Scientist: The target is a YdhG-like domain-containing protein from Bacteroidota: MMQKSESGTATTIDGYIAMQPAAFRDTLSSLRELIISTVPEAEEKISYQVPVFKYHYSLVGMGVSKKYCSFYVMSPSIIKDLKEELKGIQVSGSTIHFRPQQALPEALIRKIVMLRKAENELRFHLKKS

The starting nanobody, numbered sequentially along its chain, is: QVQLVESGGGLVQAGDSLRLSCAASGRDLDEYIIAWFRQAPGKEREFVAAILFISGITYYADSVRGRFTISKDNAKNTVNLRMNSLKSEDTAIYYCAALNVLDGGNFLREEDYGYWGQGTQVTVSS

Colleague: All the structures and binding effects here are predictions, with nothing measured.

Scientist: What happens with tyrosine in place of the binder's Ile33, in CDR1?

Colleague: Predicted affinity falls sharply. Ile33 only grazes the target's Ala118 and Leu122, and with tyrosine the binder has no reliable placement. The ring may be too bulky here, though that is a guess. The starting design remains the running best.

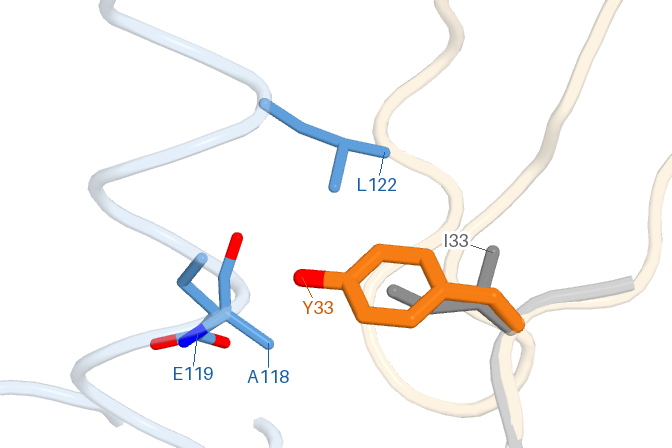
Tyrosine in place of Ile33, overlaid on the earlier pose near Ala118, Glu119 and Leu122, with the old side chain gray, the new orange and target residues blue. The close-ups each come from a single predicted structure, whose polar contacts are dashed; the discussion ignores those that don't recur across predictions.

Scientist: How about isoleucine in place of Gly104 and asparagine in place of Leu108, both in CDR3?

Colleague: That candidate shows a large predicted loss and is dropped. The original residues lightly touch the target's Met114 and His125, respectively. After the swaps, the binding arrangement is too uncertain to blame either one.

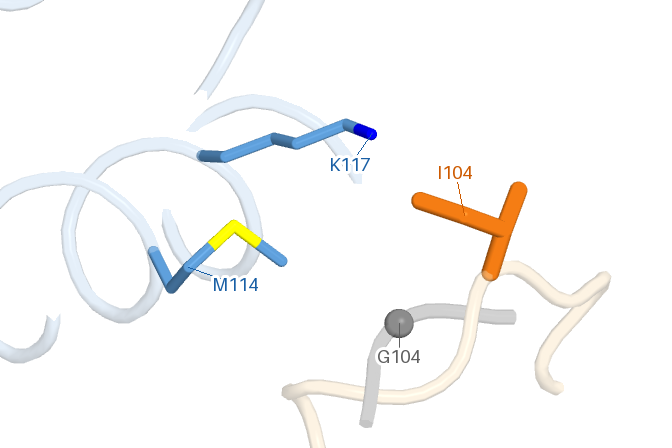
Isoleucine in place of Gly104, with the target's Met114 and Lys117.

Scientist: And in CDR2, valine in place of Ile54 with glycine in place of Ser55?

Colleague: Predicted affinity is much higher, making this the running best. Val54 keeps isoleucine's contacts with the target's Ile78, Asp81 and Leu115, and adds Leu82. Serine's hydrogen bond to target Glu119 gives way to bonds from the Gly55 backbone to Ser77 and Asp81. The binder's Lys72 also gains a salt bridge to Asp81, while its Glu31 loses one to Lys111. Smaller side chains may let the loop settle closer, but their contributions can't be separated.

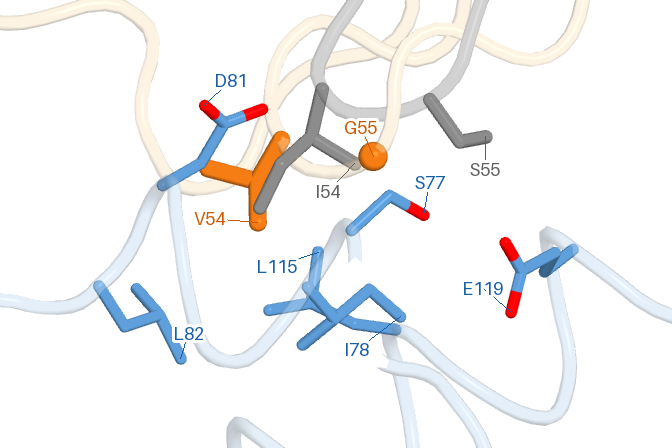
Valine in place of Ile54 and glycine in place of Ser55, with the target's Ser77, Ile78, Asp81, Leu82, Leu115 and Glu119.

Scientist: What does leucine in place of Gly104 do on its own?

Colleague: Predicted affinity holds about level, so glycine stays. Leucine rests against the target's Lys117 and Ala118, but the binder's Val101 loses contact with Leu115, and its Leu102 with Lys111. A larger side chain evidently fits, with gains and losses perhaps cancelling.

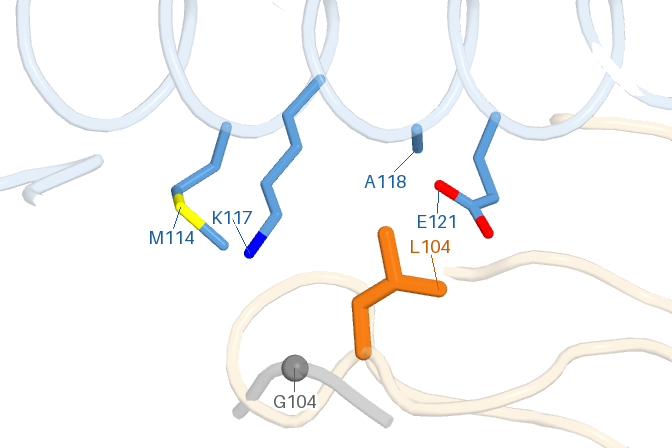
Leucine in place of Gly104, with the target's Met114, Lys117, Ala118 and Glu121.

Scientist: What about serine in place of Leu108?

Colleague: Predicted affinity falls, and leucine is kept. In the running best, Leu108 lies against the target's His125, whereas serine makes no lasting contact. The binder's Val101 also loses touch with Met114. A short polar side chain probably can't cover the histidine ring as leucine does.

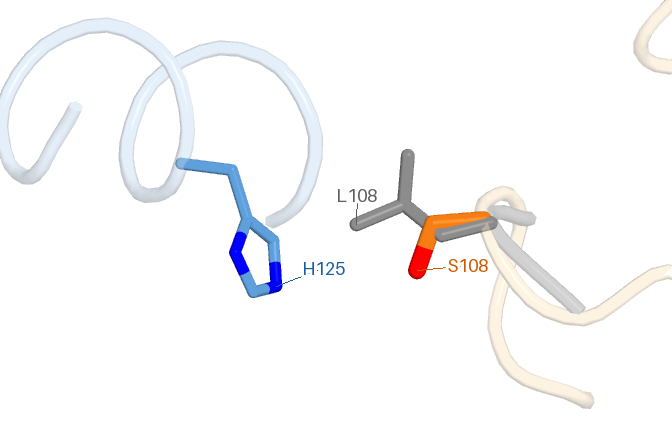
Serine in place of Leu108, with the target's His125.

Scientist: Back in CDR1, what comes of serine in place of Asp30?

Colleague: A predicted gain, and a new running best. Asp30 sits near the target's Glu85, one negative charge beside another. Serine removes that pairing and hydrogen-bonds to target Lys111, which the binder's Glu31 now touches too. Both the relief of repulsion and the new bond plausibly help.

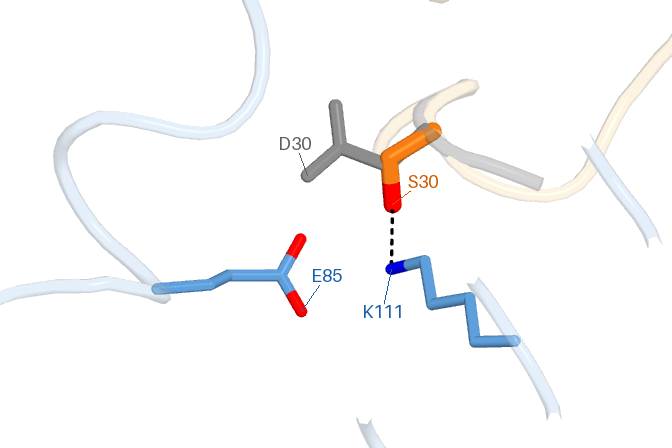
Serine in place of Asp30, with the target's Glu85 and Lys111.

Scientist: How does tryptophan in place of Val101, in CDR3, fare?

Colleague: Predicted affinity is far lower, so valine stays. Valine nestles against the target's Met114, Leu115 and Ala118. Tryptophan trades Ala118 for Lys111, while the binder's Ser30 and Glu31 both lose their hold on that lysine. The big ring seems to disrupt its neighbours on a patch that suits a compact side chain.

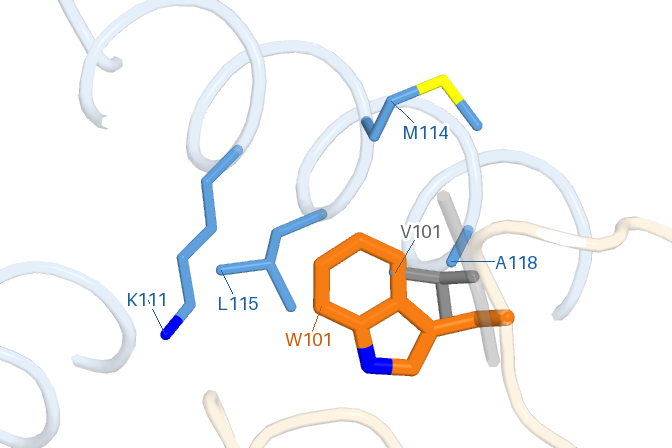
Tryptophan in place of Val101, with the target's Lys111, Met114, Leu115 and Ala118.

Scientist: And glycine in place of Tyr59, in CDR2?

Colleague: There is little change in predicted affinity, and the swap isn't adopted. Tyrosine covers the target's Leu122, His125 and Leu126, while glycine just brushes Leu126. However, the binder's Phe47 and Phe107 pick up contacts with Leu126, which may compensate for the missing ring.

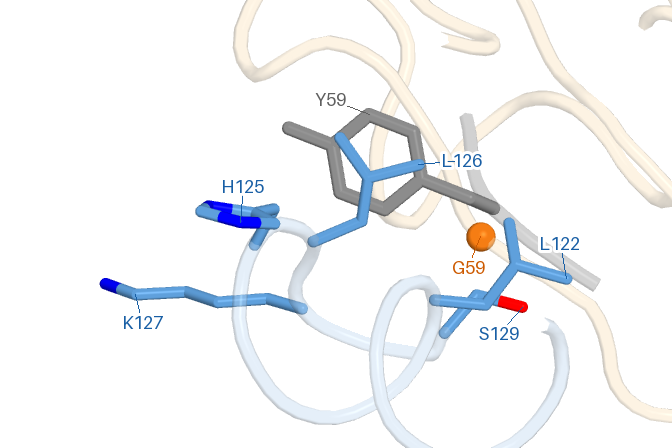
Glycine in place of Tyr59, with the target's Leu122, His125, Leu126, Lys127 and Ser129.

Scientist: What about arginine in place of Ser30?

Colleague: That brings a predicted loss, so serine remains. Arginine forms a salt bridge with the target's Glu85 but gives up the hydrogen bond to Lys111. With opposite target charges nearby, a small neutral residue may suit this spot better than either charge.

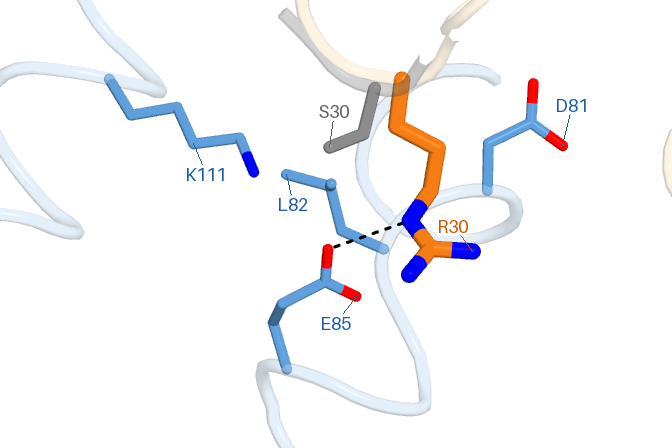
Arginine in place of Ser30, with the target's Asp81, Leu82, Glu85 and Lys111.

Scientist: Suppose CDR3 has threonine in place of Val101 and tyrosine in place of Phe107?

Colleague: Predicted affinity falls steeply, and neither is kept. Threonine is about valine's size but polar, and only skims the target's Met114, Leu115 and Ala118. Tyrosine retains phenylalanine's contacts with Leu122 and His125 and adds Glu121. Weaker hydrophobic packing at 101 is a plausible cause, though this candidate doesn't isolate it.

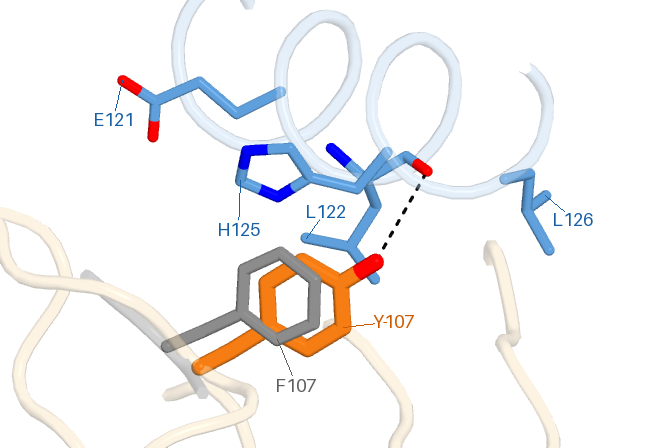
Tyrosine in place of Phe107, with the target's Glu121, Leu122, His125 and Leu126.

Scientist: How about tryptophan in place of Phe53 in CDR2, with alanine in place of Gly105 in CDR3?

Colleague: Predicted affinity is lower, so the running best stands. Before and after, these positions hardly reach the target's Asp81 and Glu121, respectively, which explains little. Elsewhere, the binder's Asn74 loses a hydrogen bond to Asp81, and its Asp28 ends up near the like-charged Glu85, so the effect may be indirect.

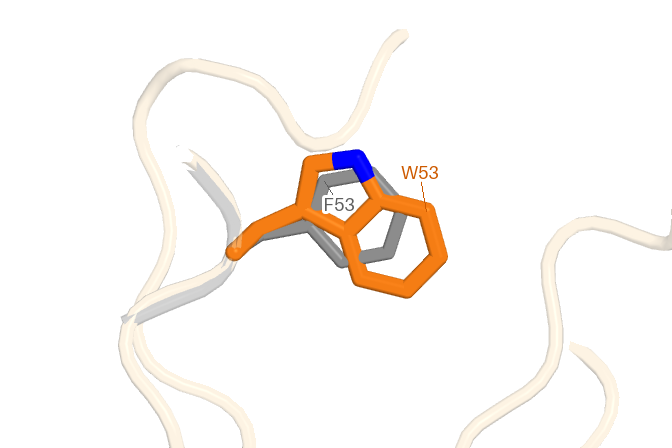
Tryptophan in place of Phe53, with no target residue near enough to draw.

Scientist: What does tyrosine in place of Val54 do?

Colleague: Predicted affinity is essentially unchanged, and valine stays. Tyrosine still lies against the target's Asp81, Leu82 and Leu115, and loses Ile78 while gaining a hydrogen bond to the Asp81 backbone. There appears to be room for a ring, without a net benefit.

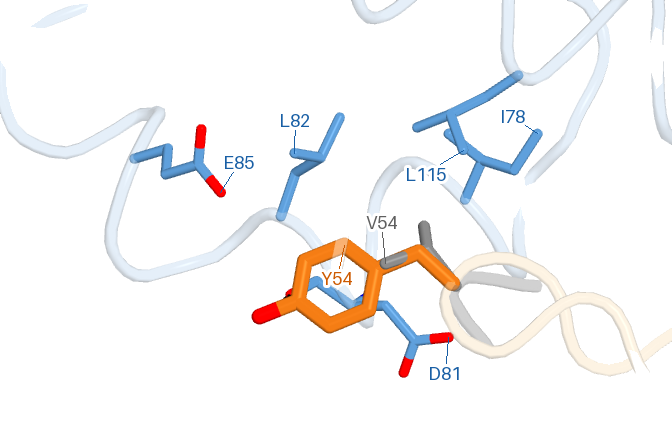
Tyrosine in place of Val54, with the target's Ile78, Asp81, Leu82, Glu85 and Leu115.

Scientist: And lysine in place of Phe53 with glutamate in place of Val54?

Colleague: The predicted loss is large, and both are discarded. No dependable pose emerges for this candidate. Glutamate would put a negative charge among the target's Ile78, Leu82 and Leu115, beside the acidic Asp81. That looks unfavorable, but the lysine could contribute too.

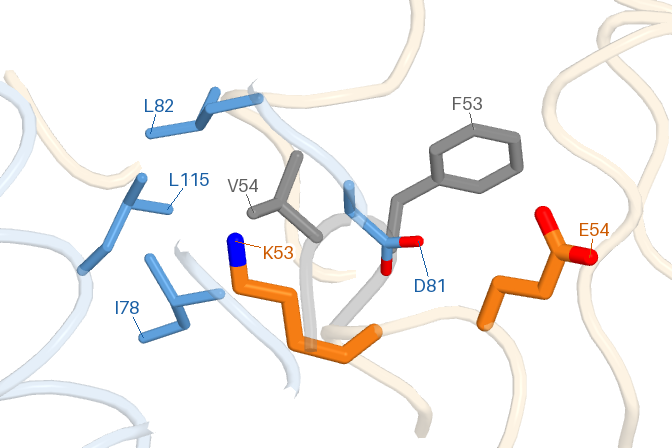
Lysine in place of Phe53 and glutamate in place of Val54, overlaid on the earlier pose with the target's Ile78, Asp81, Leu82 and Leu115.

Scientist: What about phenylalanine in place of Gly55 and threonine in place of Tyr59?

Colleague: Predicted affinity falls, so the pair is set aside. Phenylalanine touches the target's Ser77, Ile78, Leu115 and Glu119, but glycine's backbone hydrogen bonds vanish, and the binder's Val54 loses Ile78 and Leu82. Threonine gains hydrogen bonds to target His125 and the Leu126 backbone. The ring at 55 may push the loop out of place, outweighing them.

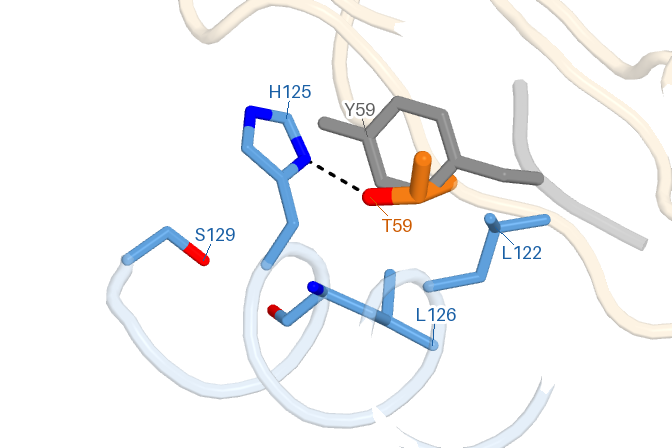
Threonine in place of Tyr59, with the target's Leu122, His125, Leu126 and Ser129.

Scientist: And threonine in place of Tyr59 with methionine in place of Leu102, in CDR3?

Colleague: Predicted affinity rises, and this becomes the running best. Thr59 keeps tyrosine's contacts with the target's Leu122, His125 and Leu126 while hydrogen-bonding to His125 and the Leu126 backbone. The binder's framework Arg65 now bonds to that backbone too. The longer, flexible Met102 retains leucine's contacts with target Lys111 and Met114 and reaches Arg110. Either swap, or both, could account for the gain.

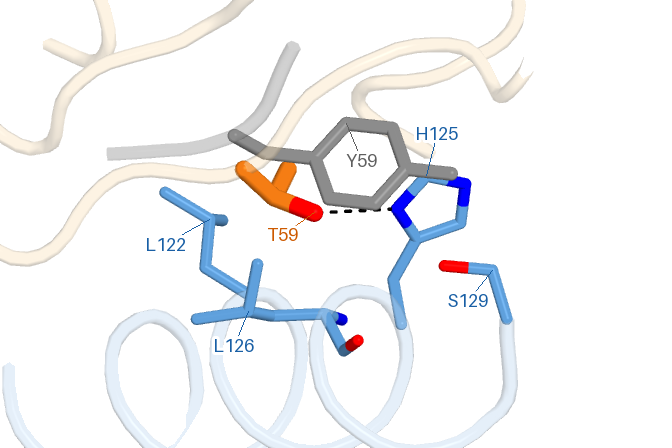
Threonine in place of Tyr59, shown beside the target's Leu122, His125, Leu126 and Ser129.

Scientist: How about valine in place of Leu52 in CDR2, with phenylalanine in place of Leu108?

Colleague: Predicted affinity is much lower, and both leucines stay. Leu52 sits snugly against the target's Leu115, Ala118 and Glu119, whereas the shorter valine makes only glancing contacts. Phe108 still meets target His125, but the binder's Thr59 loses that histidine, and its Gly55 loses the bond to Ser77. Either swap might be unsettling CDR2.

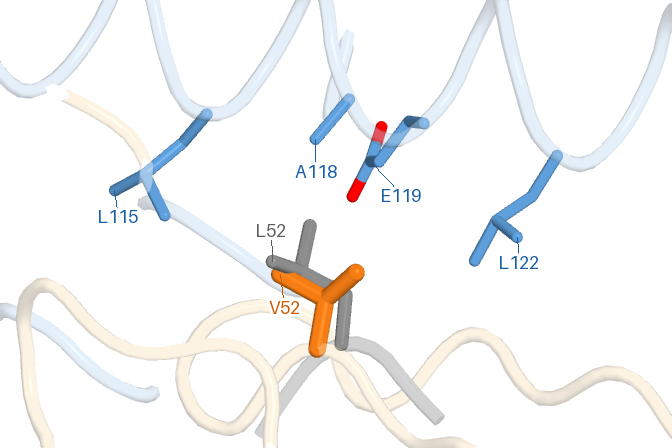
Valine in place of Leu52, with the target's Leu115, Ala118, Glu119 and Leu122.

Scientist: Which design comes out best overall?

Colleague: The one carrying Ser30, Val54, Gly55, Thr59 and Met102. Its predicted affinity is far higher than the starting design's, and its interface is modelled with confidence. Its sequence is: QVQLVESGGGLVQAGDSLRLSCAASGRDLSEYIIAWFRQAPGKEREFVAAILFVGGITTYADSVRGRFTISKDNAKNTVNLRMNSLKSEDTAIYYCAALNVMDGGNFLREEDYGYWGQGTQVTVSS

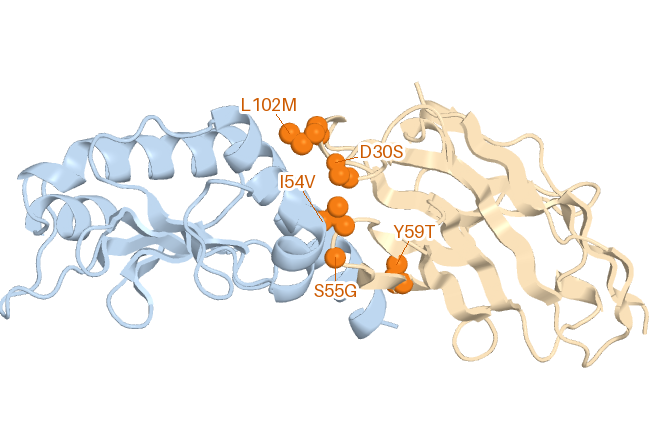
The final complex, with the target pale blue, the binder pale orange and side chains that differ from the start as orange spheres.

Scientist: So what does this target want from a binder?

Colleague: The predictions favor fitted hydrophobic side chains along its helices: the binder's Leu52 and Val101 around target Ala118, Val54 against Ile78, Leu82 and Leu115, Met102 beside Met114, and Phe107 and Leu108 at His125. Around these they favor hydrogen bonds, from a small neutral Ser30 to target Lys111, the Gly55 backbone to Ser77 and Asp81, and Thr59 to His125 and Leu126. The binder's Lys72 adds a salt bridge to Asp81.

They disfavor large rings at binder positions 33 and 101, either charge at 30, and serine at 108. Less certainly, since these swaps come in pairs, they argue against a shorter residue at 52, an acid at 54, bulk at 55 and polarity at 101.